Engineer: What is the target, and where is the site?

Analyst: It is a coenzyme Q-binding COQ10 START domain protein from the fungal family Hymenochaetaceae, possibly just one domain of it. The site is a helical stretch rich in hydrophobic side chains, together with nearby loops. All structures and binding effects here are computed, not measured.

Engineer: The target sequence is: MATLPPNVEKGVFFVHVTREIDAPVDKAWDVLTDLSKYHEWNPFVRSMTIVNASKEEDADQTLAEGKYLLMKCHIPPTMDDSARNQAPLELVKVVDGVNHRLSWVNVDYPSFALRAERWQTLTAAGDGKSKYETWEVFNGVLAYFVKFFMEKSLRRSFDGFADGLKAQSERS

The starting design, a 77-residue minibinder, is: QLSFRQRLMIKFYFFFKRFKRFLKRKLESIESSGSSSSEKSKILIKYIKKIINLLEYLIDTFEEEYPEEIEEFEEEE

How do they meet?

Analyst: The binder's first two helices lie against target Phe145, Phe148, Phe149 and Met150. The second also reaches target Lys152, Ser153 and Arg156, and loop residues including Pro76, Arg84 and Asp108. Each round adds mutations to the parent sequence, the best binder so far, and is compared with it.

Engineer: Does the Tyr13Met + Phe16Tyr + Glu65Phe variant bind less or more avidly than the starting design?

Analyst: Less avidly, by prediction, and its placement is uncertain. In the parent, binder Tyr13 grazes target Phe149, and binder Phe16 rests on target Phe145 and Phe149. Binder Glu65, on the second helix, forms salt bridges with target Lys152 and Arg156 and a hydrogen bond with Ser153. Phenylalanine can do neither, which may contribute.

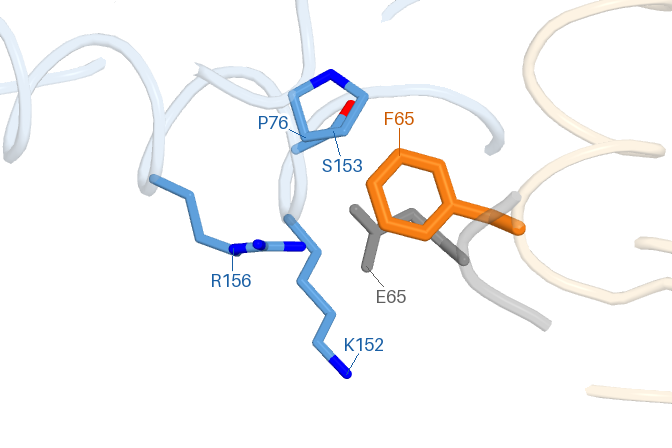
Glu65Phe near target Lys152, Ser153 and Arg156, with the old side chain gray, the new one orange and target residues blue. Each close-up shows one of several predicted models, with close polar atoms joined by dashes; only those that persist from model to model count as bonds in the text.

Engineer: Suppose Lys20Arg + Thr61Ser were present. Would this become a poorer binder?

Analyst: No, a predicted better one, and it becomes the parent sequence. Binder position 20, on the first helix, has no lasting target contact either way. Ser61, on the second, lacks threonine's methyl group but still touches target Met150. Elsewhere, binder Phe12 gains contact with target Phe145, and binder Asn53 hydrogen-bonds to target Tyr109. The smaller residue may let the helices settle differently, but neither mutation is isolated.

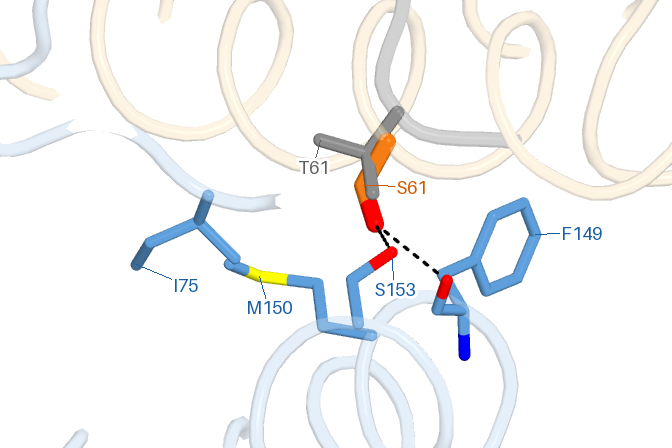
Thr61Ser beside target Ile75, Phe149, Met150 and Ser153.

Engineer: Does Lys50Gly + Leu54Arg + Glu64Asp make it bind better?

Analyst: No, predicted binding is far worse, with no reliable placement. Along the parent's second helix, Lys50 hydrogen-bonds to the backbone of target Asp108, Leu54 sits against target Tyr109 and Leu142, and Glu64 touches target Pro76. Glycine removes the lysine side chain, arginine brings charge to a hydrophobic contact, and aspartate shortens the reach. Any of these could hurt.

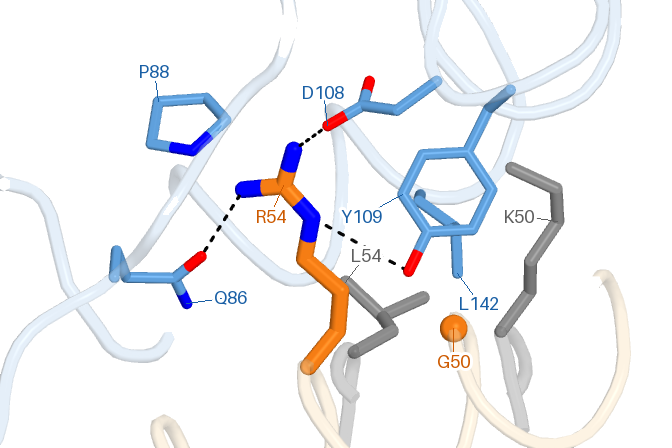
Leu54Arg and Lys50Gly near target Asp108, Tyr109 and Leu142.

Engineer: Is Glu64Tyr less or more avid than the parent sequence?

Analyst: Far more avid in the prediction, so it is carried forward. Binder Glu64 touches target Pro76, whereas tyrosine lies against both Pro76 and Arg156. Binder Tyr66, in the following loop, also picks up target Lys152. An aromatic face suits both a proline ring and arginine's flat, charged end, which plausibly explains the gain.

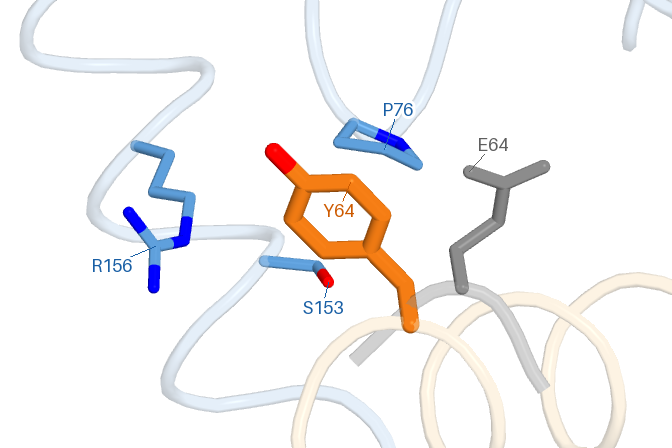
Glu64Tyr with target Pro76, Ser153 and Arg156.

Engineer: Suppose it carried Phe12Val + Leu58Trp + Tyr66Val. Would binding suffer?

Analyst: Yes, severely in the prediction, and no dependable complex emerges. The parent's Phe12 covers target Phe145 and Phe149, its Leu58 nestles among target Phe145, Val146, Phe149 and Met150, and its Tyr66 touches target Lys152. Tryptophan may crowd that hydrophobic cluster, while the valines may fall short of their partners.

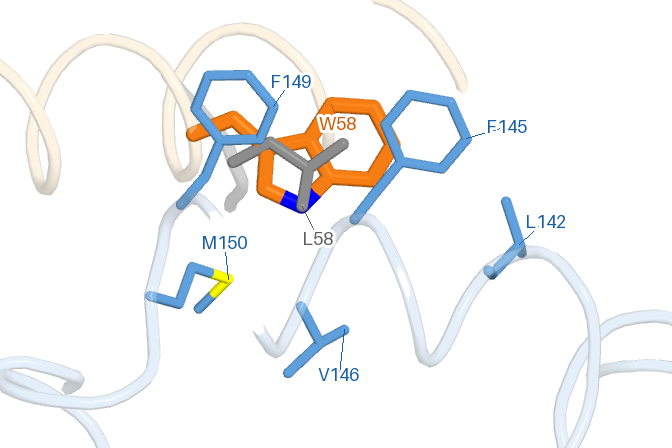
Leu58Trp among target Phe145, Val146, Phe149 and Met150.

Engineer: Does Phe12Ser alone improve binding?

Analyst: No, it is predicted to bind worse. Phenylalanine on the binder's first helix meets target Phe145 and Phe149, but serine only brushes Phe149. Binder Tyr66 also loses target Lys152. Reduced hydrophobic cover is a likely cost in this parent sequence.

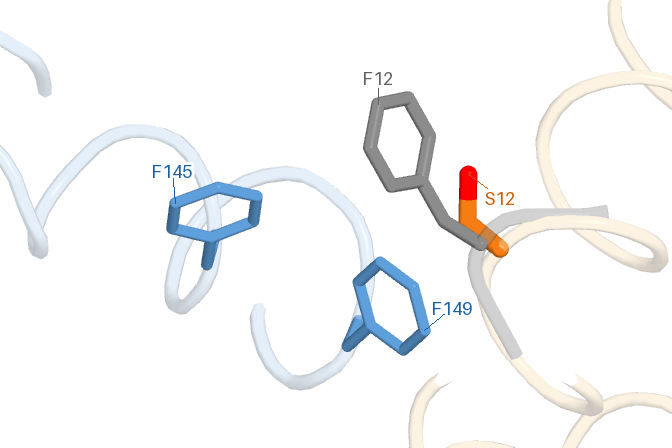
Phe12Ser opposite target Phe145 and Phe149.

Engineer: Would Met9Phe + Tyr57Gly + Tyr64Asp bind less or more avidly?

Analyst: Far less avidly, as modelled. Binder Phe9 keeps methionine's contact with target Phe148, while Gly57 scarcely reaches target Gln86 and Met150, where tyrosine rests. Binder Asp64 still touches target Pro76, but swaps packing against Arg156 for a salt bridge. Binder Leu58 loses target Val146, though binder Asn53 and Glu56 gain contacts with target Gln86 and Arg84, respectively. Losing the ring at 64 is a reasonable suspect, given its earlier benefit.

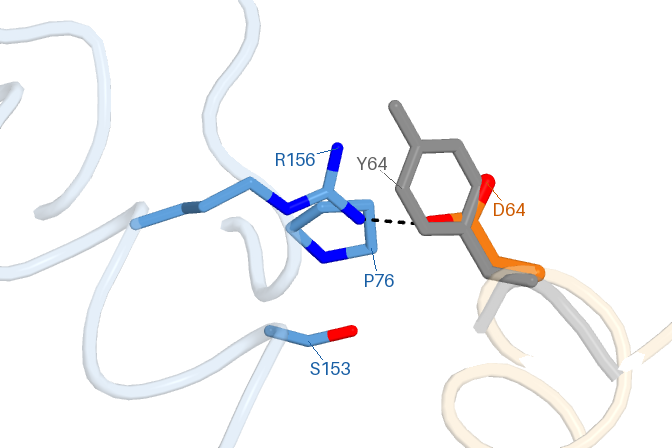
Tyr64Asp with target Pro76, Ser153 and Arg156.

Engineer: Suppose Glu65Leu were present. Would it be a poorer binder?

Analyst: Yes, a far poorer one by prediction, without a trustworthy placement. Binder Glu65 lies against target Lys152 and Arg156, forms a salt bridge with Arg156, and hydrogen-bonds to the side chain and backbone of target Ser153. Leucine offers neither charge nor side-chain hydrogen bonds. As this mutation stands alone, it is good evidence that the polar network matters.

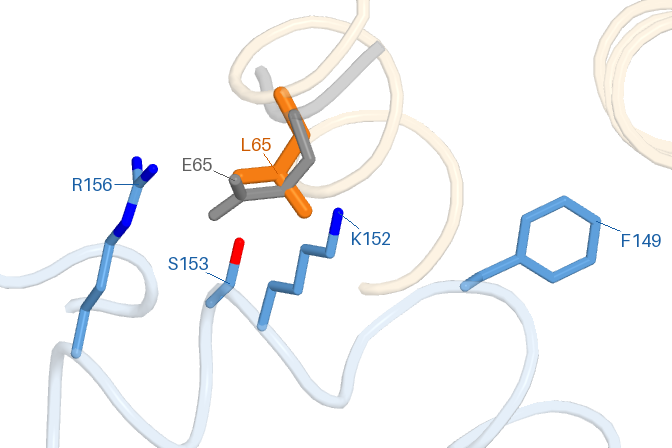
Glu65Leu near target Lys152, Ser153 and Arg156.

Engineer: Does Tyr13Asn + Phe62Tyr + Glu65Asn help?

Analyst: No, computed binding is worse. Binder positions 13 and 62 both stay against target Phe149. Binder Asn65 keeps contact with target Lys152 and a hydrogen bond to Ser153, but loses the bond to that serine's backbone and the Arg156 salt bridge. Other contacts come and go, including a new one between binder Arg5 and target Phe148. A shorter, neutral amide seems only a partial substitute for glutamate, though the other mutations may share the blame.

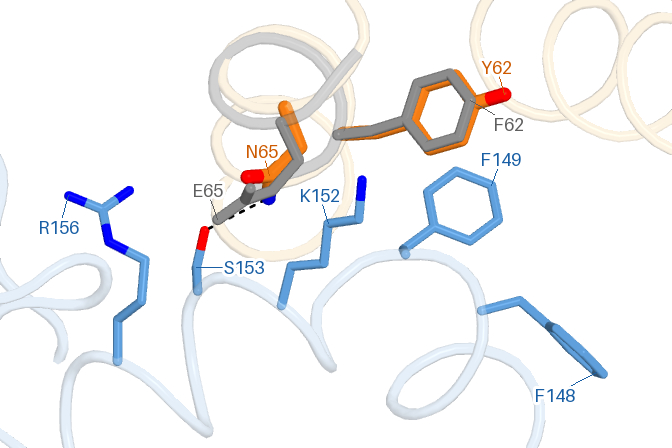
Glu65Asn and Phe62Tyr near target Phe149, Lys152, Ser153 and Arg156.

Engineer: Is Tyr13Trp + Leu58Arg + Tyr64Arg less or more avid?

Analyst: Far less avid, the prediction says, and its position on the target is unresolved. Binder Leu58 occupies the hydrophobic cluster, where arginine's charge would be hard to bury. Replacing binder Tyr64 with arginine could also repel target Arg156. The effect of enlarging binder Tyr13, against target Phe149, cannot be separated out.

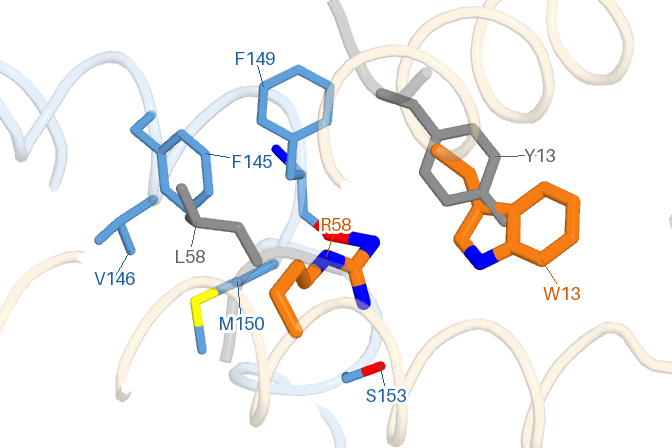
Leu58Arg and Tyr13Trp near target Phe145, Val146, Phe149 and Met150.

Engineer: Suppose Phe12Leu were present. Would binding weaken?

Analyst: No, it is predicted to be about as good as before, and the parent sequence stays. Leucine keeps phenylalanine's contacts with target Phe145 and Phe149, and binder Arg5 gains target Phe148. An aromatic ring appears unnecessary here.

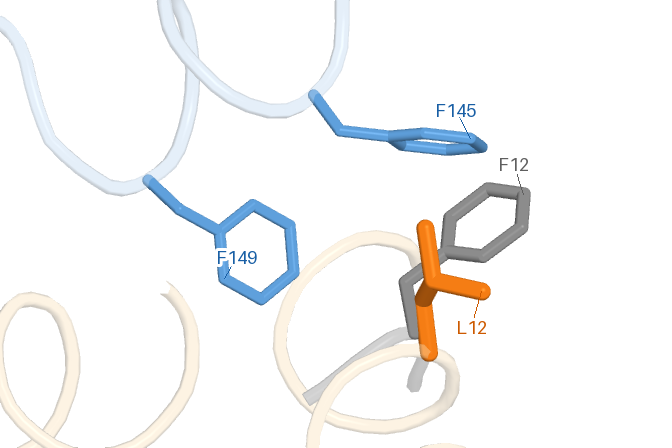
Phe12Leu opposite target Phe145 and Phe149.

Engineer: Does Leu58Glu + Asp60Tyr + Phe62Arg bind better?

Analyst: No, far worse in the prediction, with no credible arrangement of the chains. Binder Leu58 and Phe62 both lean on target Phe149, and both become charged. Binder Asp60 forms a salt bridge with target Arg84, which tyrosine cannot replace. The chemistry looks mismatched at each position.

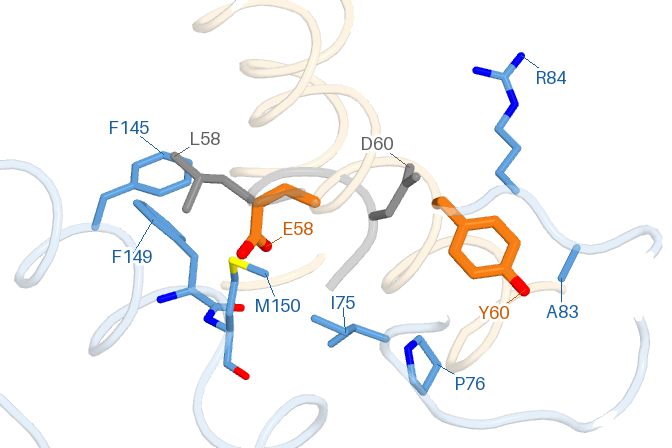
Leu58Glu and Asp60Tyr near target Arg84, Phe145, Phe149 and Met150.

Engineer: Would Phe16Met + Glu65Met bind less or more avidly?

Analyst: Far less avidly, as computed, and its placement is in doubt. Methionine stays hydrophobic where binder Phe16 meets target Phe145 and Phe149, but at binder position 65 it cannot reproduce the polar links to target Ser153 and Arg156. That echoes Glu65Leu, so the result says little about Phe16Met itself.

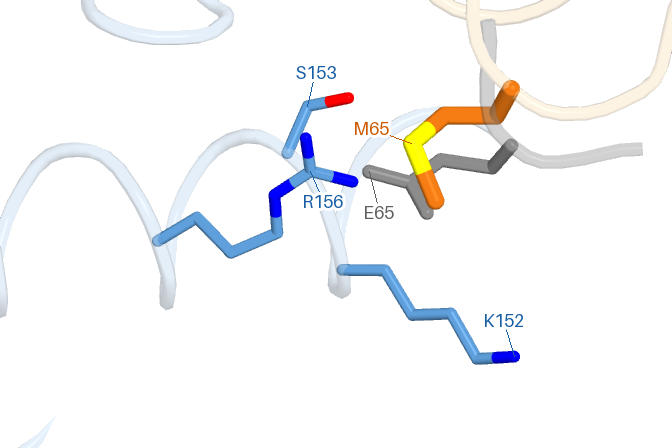
Glu65Met near target Lys152, Ser153 and Arg156.

Engineer: Suppose Leu58Phe were present. Would it be poorer?

Analyst: Yes, predicted binding falls. Phenylalanine touches the same target residues as leucine: Phe145, Val146, Phe149 and Met150. The contacts therefore do not explain the loss, though a larger, rigid ring may fit less comfortably.

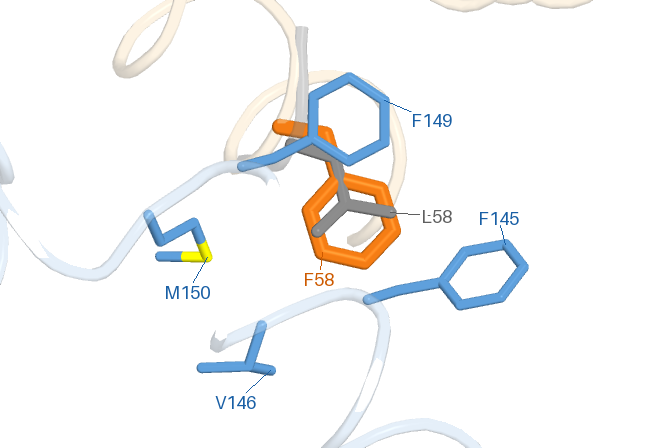
Leu58Phe among target Phe145, Val146, Phe149 and Met150.

Engineer: Does Asn53Glu + Tyr57Gly + Leu58Met improve binding?

Analyst: Yes, predicted binding goes up, and this becomes the parent sequence. Binder Asn53 only skims target Tyr109, whereas Glu53 lies against target Gln86 and Ala87, with hydrogen bonds involving the backbone. Binder Gly57 gives up most of tyrosine's contact with target Gln86 and Met150. Binder Met58 retains target Phe145, Phe149 and Met150, but not Val146.

Elsewhere, binder Lys50 trades its hydrogen bond to the backbone of target Asp108 for packing on Asp108 and Tyr109. Binder Glu56 settles against target Arg84, and binder Tyr66 leaves target Lys152. The new loop contacts may outweigh the losses, but no single mutation can take the credit, and Tyr57Gly also appears in an earlier, much poorer variant.

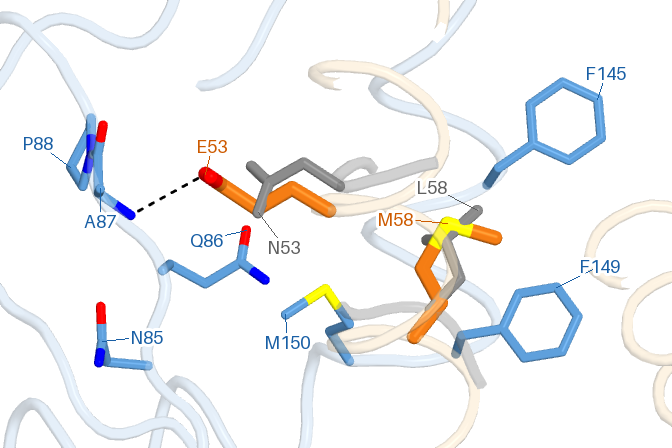
Leu58Met and Asn53Glu near target Gln86, Ala87, Phe145, Phe149 and Met150.

Engineer: Is Phe12Ser + Leu44Ala + Glu75Ala less or more avid?

Analyst: About equally avid, by prediction, so the parent sequence stays. Binder Phe12 meets target Phe145, Phe148 and Phe149, while serine just grazes Phe149. Binder positions 44 and 75, on the second and third helices, have no persistent target contact before or after. Binder Tyr66 regains target Lys152. The contacts do not clearly explain why serine is tolerated now, and either the changed parent or the alanines could be responsible.

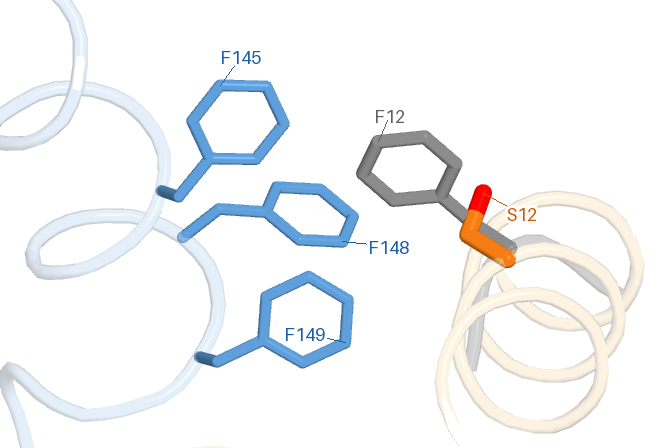
Phe12Ser opposite target Phe145, Phe148 and Phe149.

Engineer: Which design is best overall?

Analyst: The one carrying Lys20Arg + Thr61Ser + Glu64Tyr + Asn53Glu + Tyr57Gly + Leu58Met. It is predicted to bind far better than the start, with a confidently modelled interface. Its sequence is: QLSFRQRLMIKFYFFFKRFRRFLKRKLESIESSGSSSSEKSKILIKYIKKIIELLEGMIDSFEYEYPEEIEEFEEEE

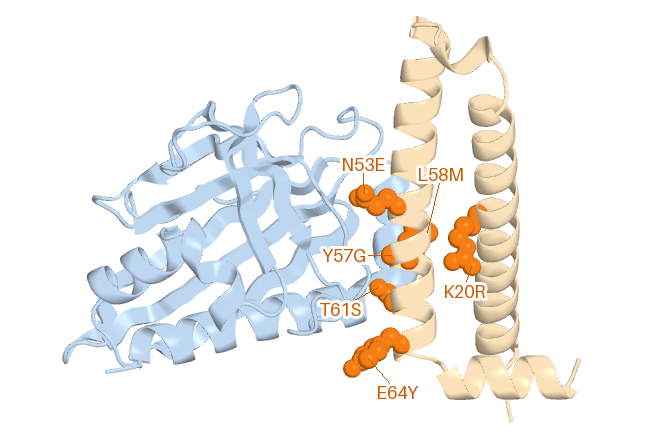
The whole final complex, with the target pale blue, the binder pale orange and side chains that differ from the start as orange spheres.

Engineer: What does this target want from a binder?

Analyst: The predictions favor a hydrophobic center with well-matched edges. Binder position 58 suits leucine or, in the best combination, methionine against target Phe145, Phe149 and Met150. Binder Met9, Phe12, Phe16, Leu54 and Phe62 extend that hydrophobic face. Leucine also serves at 12, and the cost of serine there depends on context.

At the edge, the clearest predicted preferences are binder Tyr64 against target Pro76 and Arg156, and binder Glu65 bonded to target Ser153 and Arg156. The best design also pairs binder Lys50 with target Asp108, binder Glu53 with target Gln86 and Ala87, and binder Glu56 and Asp60 with target Arg84, though none is tested alone.

The predictions argue against a hydrophobic residue at binder position 65 or an aromatic ring at 58. Less firmly, because the evidence comes from combined mutations, they also discourage charges in the hydrophobic center and giving up the ring at 64.